# Mutations at a nanobody interface with a YCII-related domain protein

## The target and the starting design

The target is a YCII-related domain-containing protein from Nitrososphaerota, a phylum of archaea; the sequence shown may be only one domain of it.

Target sequence: MPYFVVLLETIAGVEPTQNQRRSHLDHLASLKARGILFASGRFKDGSGGLYILEAKNIEEARSLAESDPYVKFGLRRCTVKEWDRVY

The binder is a nanobody, a single antibody domain that meets its target mainly through three loops, CDR1, CDR2 and CDR3. Residues are numbered sequentially along the chain shown, not by an antibody scheme.

Starting design: QVQLVESGGGLVQAEGSLRLSCLVSGDISSFYLMGWYRQAPGKQREFVARIASAGITYYADSVRGRFTISKDNSKKTLYLQMGSLQPEDTAVYYCRLVSRGDYWGQGTQVTVSS

This is the structural model for those sequences.
């Protein structure tokens, strides 16, 4: 199963509400429960975070990323790239 | 590169309506949000309304129920329908588009007379 990085970056002047943050965390928990969330974390500088998915192809990975409330609500810039895991 | 051109501002009587347009030129193959902001004299620029690429909208409490944001992808245009206008809505209104870059228009003046 290929790996895909989902990079989420902050947008100036746009802050998630408490409920939007909770919905994002629920999205990640759902992916983990389905066994397709390889890793997830926030950048310590506050600029955003990333998570790594297992998916069939880039189209599926983008669909999963776009279902993220942070992306759906326009709260983060989102970049999806296929990742060749070497280690 | 993206350019934003607002139009539709002007003078309107209280309780009147006005529709702002924001024409997007350049590459808009993807965006994360588009929105409207406003700045009254002597005040900080404040959020008015935004629409995410998926079509989900948000409004400032001060305009909820009176203003409607929408987009027409085929015309590359963002709209703000403003109804029940009050003098407090007087401001320069700015269009914003966030993609890889963060783009702002030059603004259009809206003046609501009592």
């Amino acid at each position: 199963m290929p790996y895909f990085v989902v990079l989420l970056e902050t947008i100036a002047g746009v802050e998630p509400t408490q409920n939007q943050r909770r919905s994002h965390l629920d999205h990640l928990a759902s992916l983990k429960a389905r066994g397709i969330l390889f890793a997830s974390g926030r950048f310590k500088d506050g600029s955003g975070g990333l998570y790594i998915l297992e998916a069939k192809n880039i189209e599926e990975a983008r669909s999963l990323a776009e279902s993220d409330p942070y992306v759906k609500f326009g709260l983060r810039r989102c970049t999806v790239k296929e990742w060749d895991r070497v280690y | 590169q993206v350019q934003l051109v607002e139009s539709g501002g002007g003078l309107v009587q209280a309780e009147g309506s006005l529709r702002l347009s924001c024409l997007v030129s350049g590459d808009i193959s993807s965006f994360y949000l588009m929105g409207w902001y406003r700045q009254a004299p002597g005040k900080q620029r404040e959020f008015v309304a935004r629409i995410a690429s998926a079509g989900i909208t948000y409004y400032a409490d001060s305009v909820r129920g009176r203003f409607t944001i929408s987009k027409d992808n085929s015309k590359k245009t963002l709209y703000l329908q403003m109804g029940s206008l009050q003098p407090e809505d007087t401001a320069v209104y700015y269009c914003r588009l966030v993609s890889r870059g963060d783009y702002w228009g030059q603004g259009t003046q809206v003046t609501v007379s009592s």

All structures here are modelled, and every outcome is a computed change in binding, not one measured in the laboratory.

The modelled site on the target combines a greasy patch (Ile11, Ala12 and Val14), a stretch around Phe73, Gly74 and Leu75, and two basic residues, Lys72 and Arg77. Gln20 adds a polar group at the edge.

In the starting design, CDR1 places Tyr32 against the target's Arg77 and Cys78, where its side chain also hydrogen-bonds to the backbone of Cys78, and Leu33 against Ile11. In CDR2, Ala52, Ile56 and Tyr58 all pack on Phe73; Ile56 also reaches Lys72, and Tyr58 hydrogen-bonds to Gln20. In CDR3, the side chain of Arg96 hydrogen-bonds to the backbone of Ala12, Val98 rests on Ile11 and Arg77, and the backbone of Ser99 hydrogen-bonds to Arg77.

Each trial is compared with the parent, the best design so far. A mutation is carried forward only if it is predicted to improve on that parent.

## Trial 1: tyrosine in place of Leu33

Trial 1 puts tyrosine in place of Leu33 in CDR1. The variant is predicted to bind more weakly, and the parent stays as it was. Leu33 packs on the target's Ile11, whereas the model does not place Tyr33 with confidence. A likely reason is polarity: tyrosine brings a hydroxyl group to a greasy part of the target.

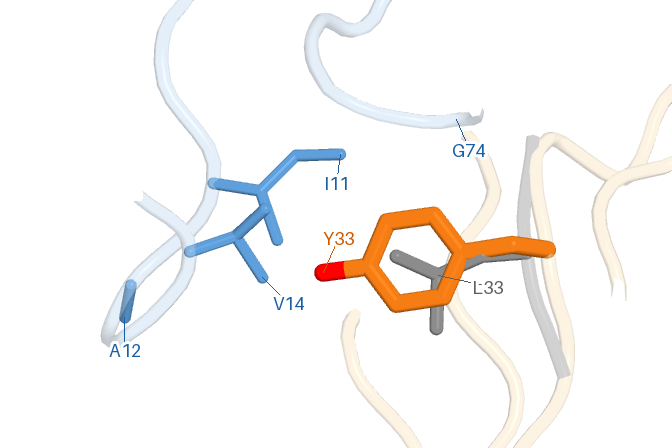
Tyrosine in place of Leu33, laid onto the earlier design's pose, with the old side chain in gray, the new one in orange and the target's Ile11, Ala12, Val14 and Gly74 in blue. Each close-up shows one of several predicted models, with close polar atoms joined by dashes; the text goes by what most predictions agree on, which may be fewer bonds.

## Trial 2: aspartate in place of Ser99

Trial 2 puts aspartate in place of Ser99 in CDR3. This mutation is expected to hurt, so the parent is kept. In the parent, the backbone of Ser99 hydrogen-bonds to the target's Arg77; with Asp99, the position of the residue becomes uncertain. An acid near an arginine might look attractive on charge alone, but the prediction shows no such gain, and the contacts do not say why.

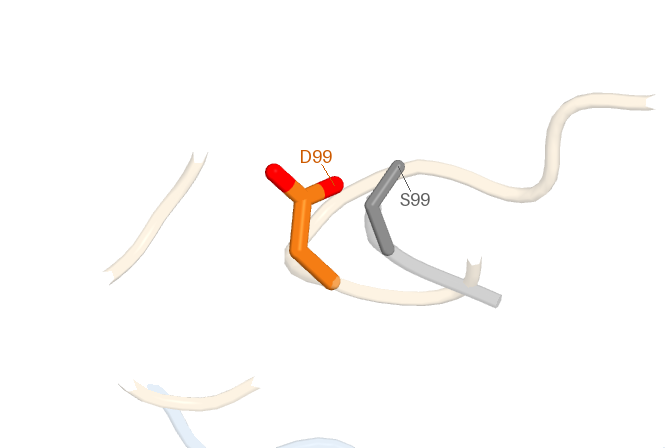
Aspartate in place of Ser99, with no target residue close enough to be drawn.

## Trial 3: glutamate in place of Asp102

Trial 3 puts glutamate in place of Asp102, near the end of CDR3. It is predicted to bind more weakly than the parent, which is retained. Asp102 makes only light contact with the target's Ala12 and Arg77, and Glu102 has no reliable modelled position. The negative charge is unchanged, so the longer side chain is the plausible culprit.

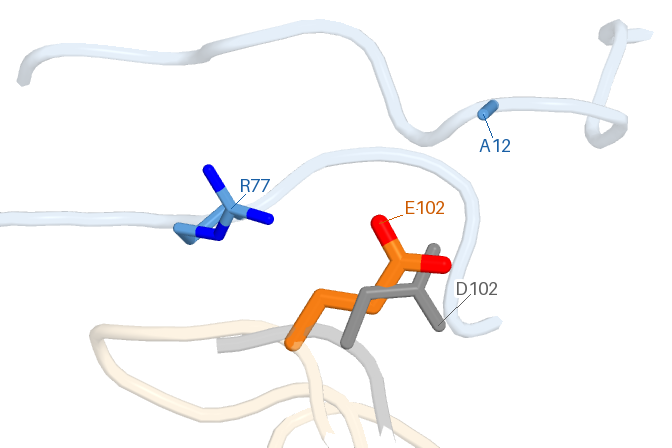
Glutamate in place of Asp102, with the target's Ala12 and Arg77.

## Trial 4: tryptophan in place of Arg50

Trial 4 puts tryptophan in place of Arg50, at the start of CDR2. The prediction is for weaker binding, and Arg50 remains in the parent. That arginine lies at the margin of the interface, grazing the target's Val14, Phe73 and Leu75. These are greasy neighbours that might seem to welcome an aromatic ring, yet Trp50 cannot be placed with confidence. Its bulk may be hard to fit here.

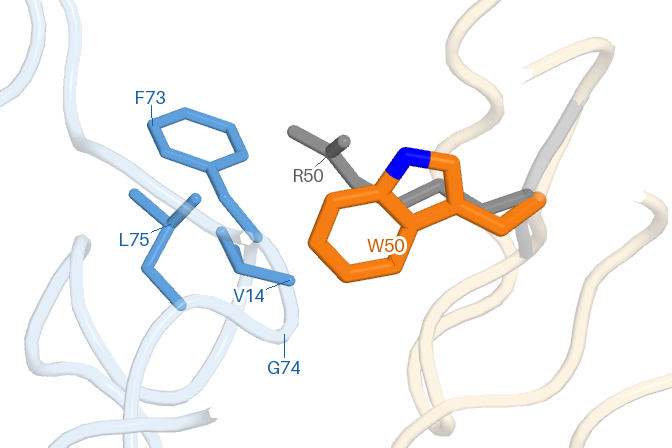
Tryptophan in place of Arg50, laid onto the earlier design's pose, with the target's Val14, Phe73, Gly74 and Leu75.

## Trial 5: glutamine in place of Tyr58

Trial 5 puts glutamine in place of Tyr58 in CDR2. This variant is predicted to bind more tightly and becomes the new parent, carrying Gln58 forward. The contacts do not account for the gain. Tyr58 hydrogen-bonds to the target's Gln20 and packs on Phe73, while Gln58 touches both only lightly. Elsewhere, Val98 loses its packing on Arg77. On paper the interface has shrunk, a reminder that a contact count is not a binding prediction.

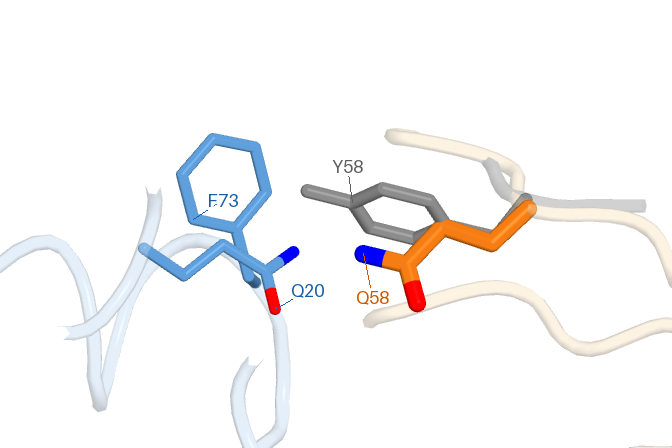
Glutamine in place of Tyr58, with the target's Gln20 and Phe73.

## Trial 6: valine in place of Tyr32

Trial 6 puts valine in place of Tyr32 in CDR1. The mutation is expected to help, and the parent now carries Val32 as well as Gln58. Tyr32 packs on the target's Arg77 and Cys78, and its side chain hydrogen-bonds to the backbone of Cys78. Val32 gives up that bond and packs on Gly74 and Arg77 instead. A compact, greasy side chain may simply suit this spot better than a large one with a polar tip.

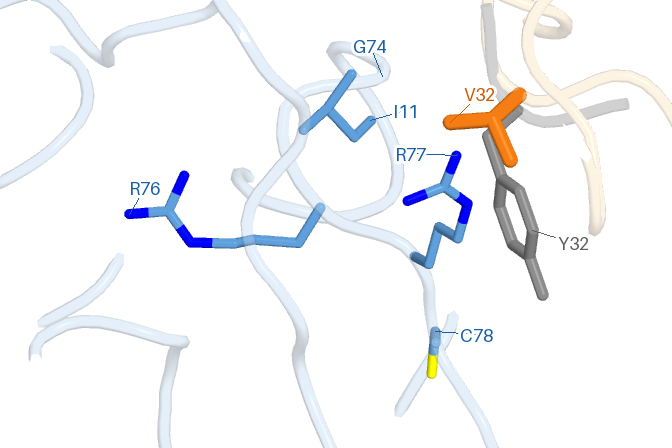
Valine in place of Tyr32, with the target's Ile11, Gly74, Arg76, Arg77 and Cys78.

## Trial 7: glycine in place of Ala52

Trial 7 puts glycine in place of Ala52 in CDR2. It is predicted to bind more weakly, so Ala52 stays. The alanine packs on the target's Phe73; glycine, with no side chain beyond a hydrogen, only skims Lys72, Phe73 and Gly74. Nearby Ala54 gains packing on Lys72, but this does not rescue the prediction. Losing even one methyl group against Phe73 probably matters.

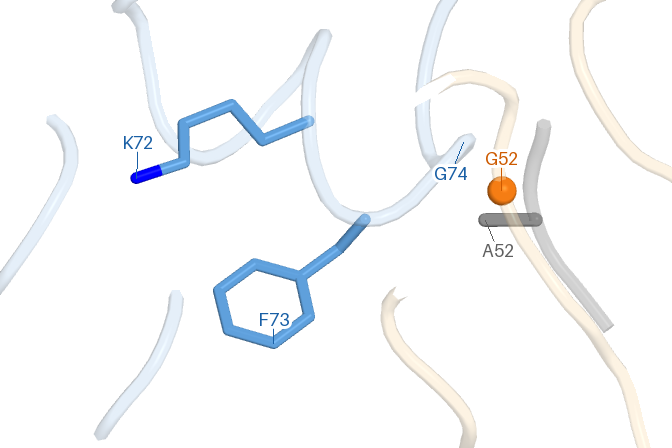
Glycine in place of Ala52, with the target's Lys72, Phe73 and Gly74.

## Trial 8: glutamine in place of Val32

Trial 8 puts glutamine in place of Val32, returning a polar side chain to this CDR1 position. The variant is predicted to bind far more weakly, and Val32 is kept. Gln32 packs on the target's Arg77 and Cys78 and hydrogen-bonds to the backbone of Cys78, the same contacts that Tyr32 made in the starting design. Recovering them brings no predicted benefit. With trial 6, this suggests that a small, greasy side chain is worth more here than that hydrogen bond.

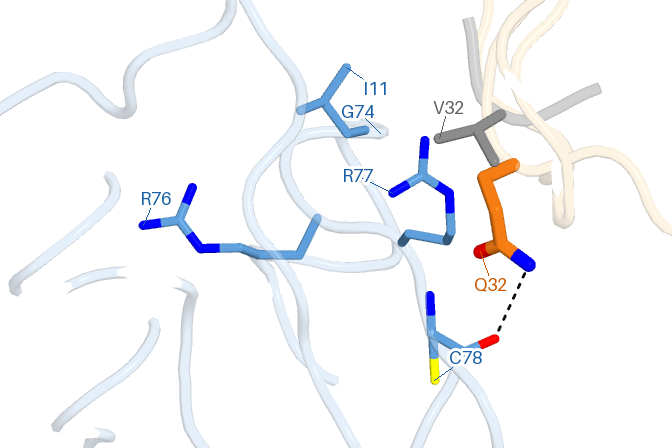
Glutamine in place of Val32, with the target's Ile11, Gly74, Arg76, Arg77 and Cys78.

## Trial 9: tyrosine in place of Gly101

Trial 9 puts tyrosine in place of Gly101 in CDR3. A large loss of binding is predicted, and the parent is unchanged. Gly101 sits beside the target's Arg77 with little contact, and Tyr101 makes no more of it despite its size. Leu33 gains packing on Gly74, which evidently does not compensate in the prediction. The likeliest problem is bulk at a position that had no side chain.

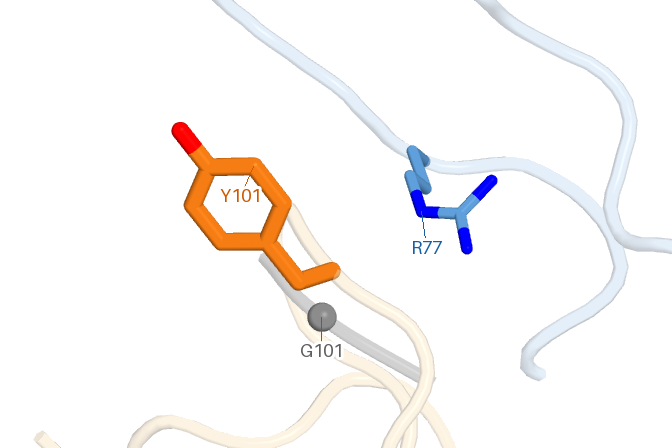
Tyrosine in place of Gly101, with the target's Arg77.

## Trial 10: methionine in place of Arg96

Trial 10 puts methionine in place of Arg96 in CDR3. This mutation is expected to hurt badly, so Arg96 remains. Its side chain hydrogen-bonds to the backbone of the target's Ala12. Methionine is long and flexible too, but it is uncharged and poorly suited to replacing that bond, and the model finds no dependable position for it. Loss of the polar anchor is a reasonable explanation.

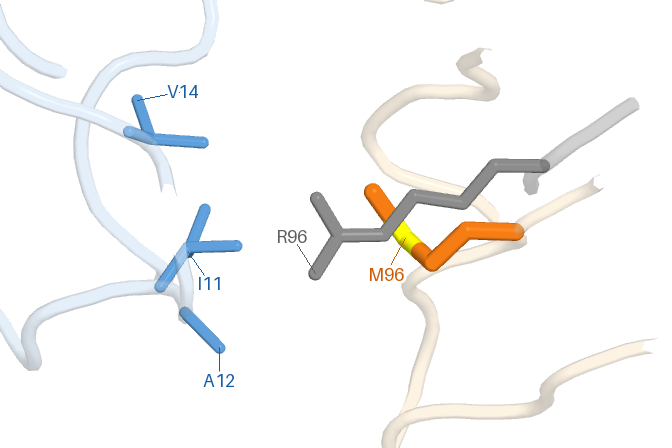
Methionine in place of Arg96, with the target's Ile11, Ala12 and Val14.

## Trial 11: glutamine in place of Gly101

Trial 11 puts glutamine in place of Gly101, the position tested with tyrosine in trial 9. It is predicted to bind more weakly, though the loss is not as large as tyrosine's, and glycine stays. The contacts change in the same way: Gln101 still only brushes the target's Arg77, while Leu33 gains packing on Gly74. An aromatic and a polar side chain both fall short, so added size is the simplest shared explanation.

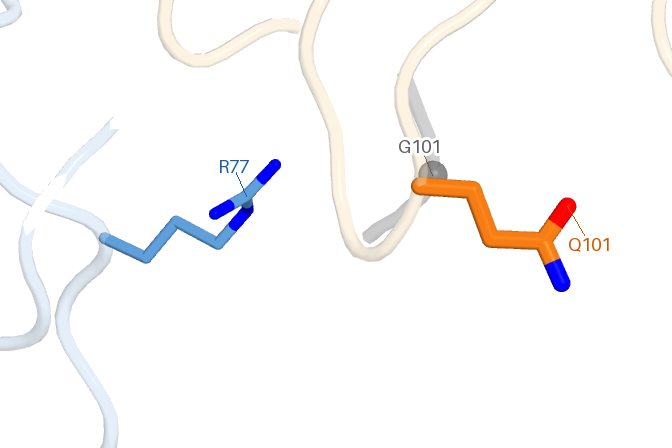
Glutamine in place of Gly101, with the target's Arg77.

## Trial 12: valine in place of Gln58

Trial 12 puts valine in place of Gln58 in CDR2. Weaker binding is predicted, and the parent keeps its glutamine. Gln58 lies lightly against the target's Gln20, Phe73 and Leu75, whereas Val58 holds no lasting contact with the target. Valine is shorter and has no polar group to offer Gln20, which may be why it does less well.

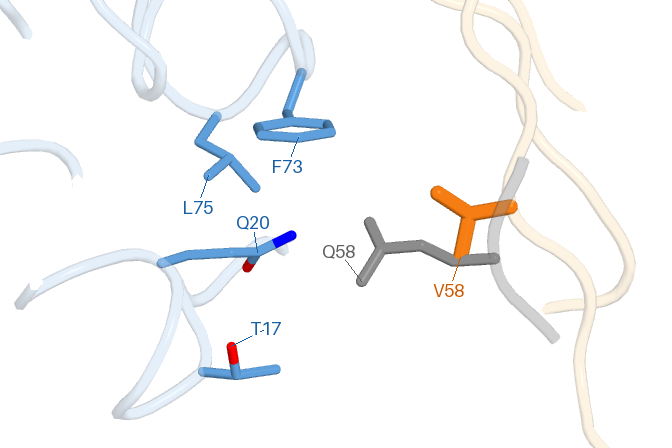
Valine in place of Gln58, with the target's Thr17, Gln20, Phe73 and Leu75.

## Trial 13: phenylalanine in place of Leu33

Trial 13 puts phenylalanine in place of Leu33 in CDR1. This variant is predicted to bind more tightly and becomes the parent, which now carries Val32, Phe33 and Gln58. In the previous parent, Leu33 packs on the target's Val14; Phe33 covers both Ile11 and Val14. Gln58 also gains a hydrogen bond to Gln20. The larger greasy surface of the ring probably suits this patch.

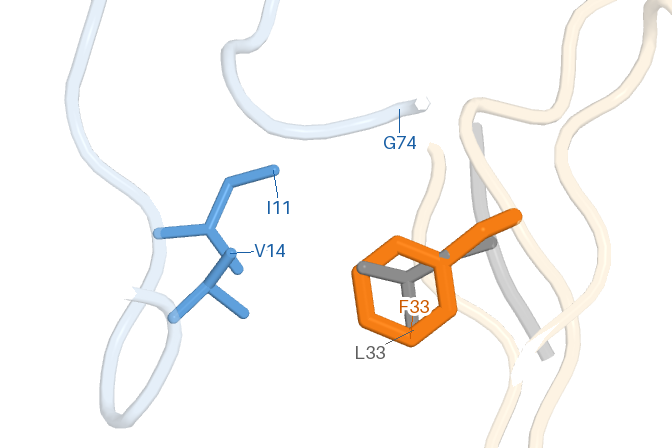
Phenylalanine in place of Leu33, with the target's Ile11, Val14 and Gly74.

## Trial 14: threonine in place of Asp102

Trial 14 puts threonine in place of Asp102 in CDR3. The prediction is for far weaker binding, and Asp102 is retained. The aspartate touches the target's Ala12 and Arg77 only slightly, and Thr102 is not confidently placed. Threonine removes the negative charge, which may matter with Arg77 so near. Trial 3 kept the charge but lengthened the side chain, and it too was predicted to lose.

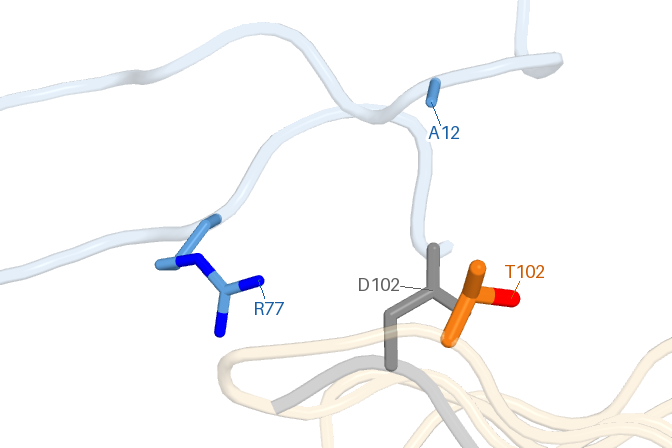
Threonine in place of Asp102, with the target's Ala12 and Arg77.

## Trial 15: tryptophan in place of Ala52

Trial 15 puts tryptophan in place of Ala52 in CDR2. It is predicted to bind far more weakly, leaving the parent as it was. Ala52 packs on the target's Phe73, and an aromatic partner might seem a natural upgrade. Instead, the model offers no trustworthy position for Trp52. The side chain is probably too large for a place that alanine fills.

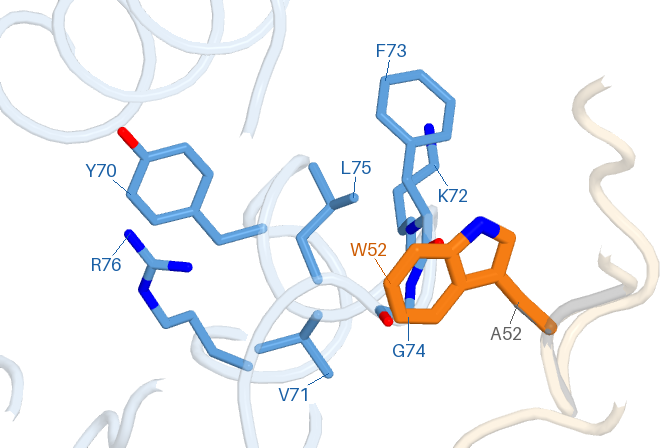
Tryptophan in place of Ala52, laid onto the earlier design's pose, with the target's Tyr70, Val71, Lys72, Phe73, Gly74, Leu75 and Arg76.

## Trial 16: tyrosine in place of Phe33

Trial 16 puts tyrosine in place of Phe33, adding a single hydroxyl group to the ring. The mutation is expected to hurt badly, and Phe33 stays. Tyr33 still packs on the target's Ile11 and Val14, but Gln58 loses its hydrogen bond to Gln20. As in trial 1, a polar group facing greasy residues is the likely drawback.

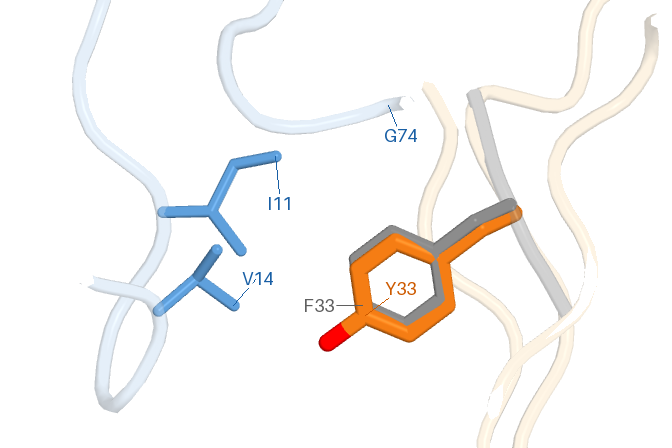
Tyrosine in place of Phe33, with the target's Ile11, Val14 and Gly74.

## Trial 17: isoleucine in place of Val98

Trial 17 puts isoleucine in place of Val98 in CDR3. A large loss is predicted, and valine is kept. Both side chains are greasy, and both pack on the target's Ile11. The visible difference lies elsewhere: Gln58 no longer hydrogen-bonds to Gln20. Isoleucine is only one carbon larger, and the contacts do not fully explain so large an effect.

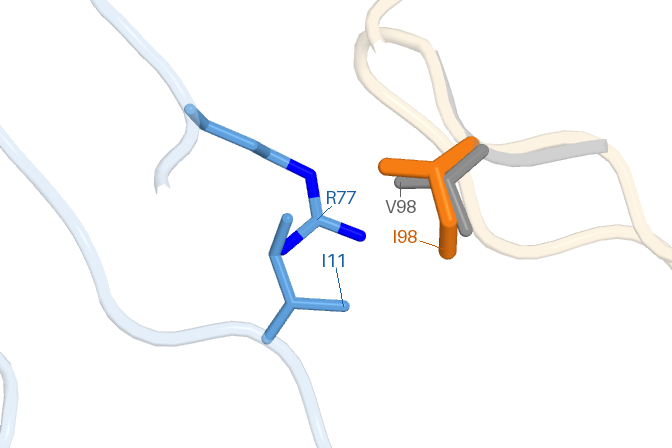
Isoleucine in place of Val98, with the target's Ile11 and Arg77.

## Trial 18: leucine in place of Ser99

Trial 18 puts leucine in place of Ser99 in CDR3. It is predicted to bind more weakly, and the parent stands. The backbone of residue 99 still hydrogen-bonds to the target's Arg77, but the backbone of Gly101 loses its own bond to that arginine. Aspartate failed to help here as well; since both replacements are larger than serine, size may be the common difficulty.

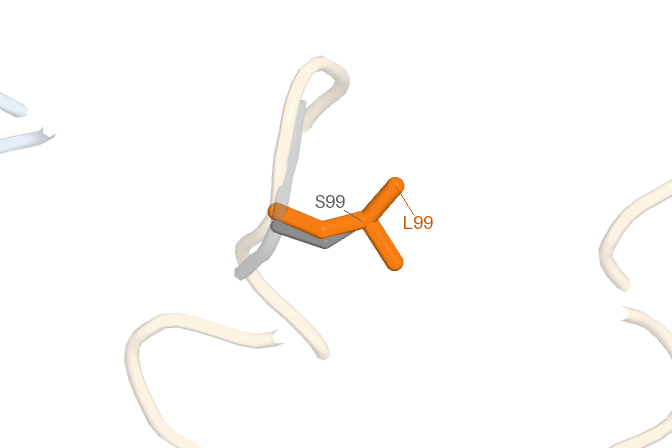
Leucine in place of Ser99, with no target residue close enough to be drawn.

## The final design

The best design overall is the parent set in trial 13, which differs from the starting design by Val32, Phe33 and Gln58.

Final design: QVQLVESGGGLVQAEGSLRLSCLVSGDISSFVFMGWYRQAPGKQREFVARIASAGITQYADSVRGRFTISKDNSKKTLYLQMGSLQPEDTAVYYCRLVSRGDYWGQGTQVTVSS

It is predicted to bind far more tightly than the starting design, and its modelled interface is confident. Val32 packs on the target's Gly74 and Arg77, and Phe33 on Ile11 and Val14. Gln58 packs on Phe73, hydrogen-bonds to Gln20, and uses its side chain to hydrogen-bond to the backbone of Phe73. The unmutated contacts of Ala52, Ile56, Arg96, Val98 and Ser99 complete the interface, along with a backbone hydrogen bond from Gly101 to Arg77.

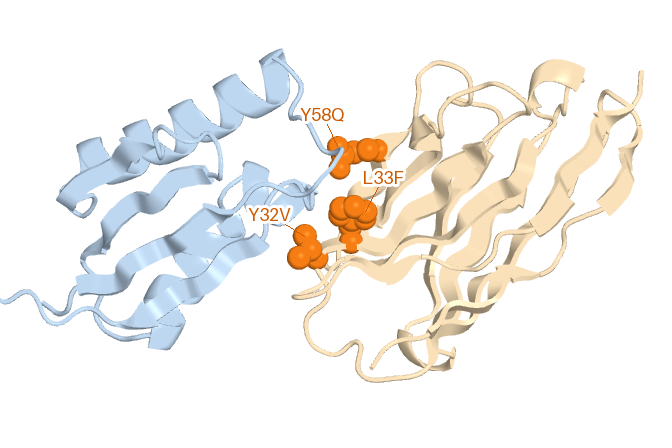
The whole final complex, with the target in pale blue, the binder in pale orange and the side chains that differ from the start as orange spheres.

## What this target wants from a binder

The predictions favor a greasy CDR1 against this target. Position 33 faces Ile11 and Val14 and does best with phenylalanine; leucine is predicted to be weaker, and tyrosine loses to whichever of the two it replaces. Position 32, beside Gly74 and Arg77, favors compact valine over tyrosine or glutamine, even though both of those hydrogen-bond to the backbone of Cys78.

In CDR2, position 52 calls for a small side chain against Phe73: alanine is favored over both glycine and tryptophan. Position 58, near Gln20 and Phe73, favors glutamine over tyrosine and valine, though its first gain is not explained by the contacts. Arginine at position 50 is preferred to tryptophan, the only alternative tried. Ile56 packs on Lys72 and Phe73 throughout the starting and final models, but it was never varied, so its importance remains untested.

In CDR3, Arg96 appears to be a polar anchor to the backbone of Ala12, and methionine is a poor substitute. Val98 is favored over isoleucine against Ile11. Around Arg77, the predictions support serine at 99, glycine at 101 and aspartate at 102. Larger side chains at 99 and 101 are expected to hurt, as are a longer acid or an uncharged residue at 102.

The broad lesson is to cover the greasy patch with greasy side chains, keep the polar contacts at Ala12, Gln20 and Arg77, and avoid bulk where the parent has a small residue. A new contact is not proof of a better design: several variants here keep or gain contacts and are still predicted to bind more weakly.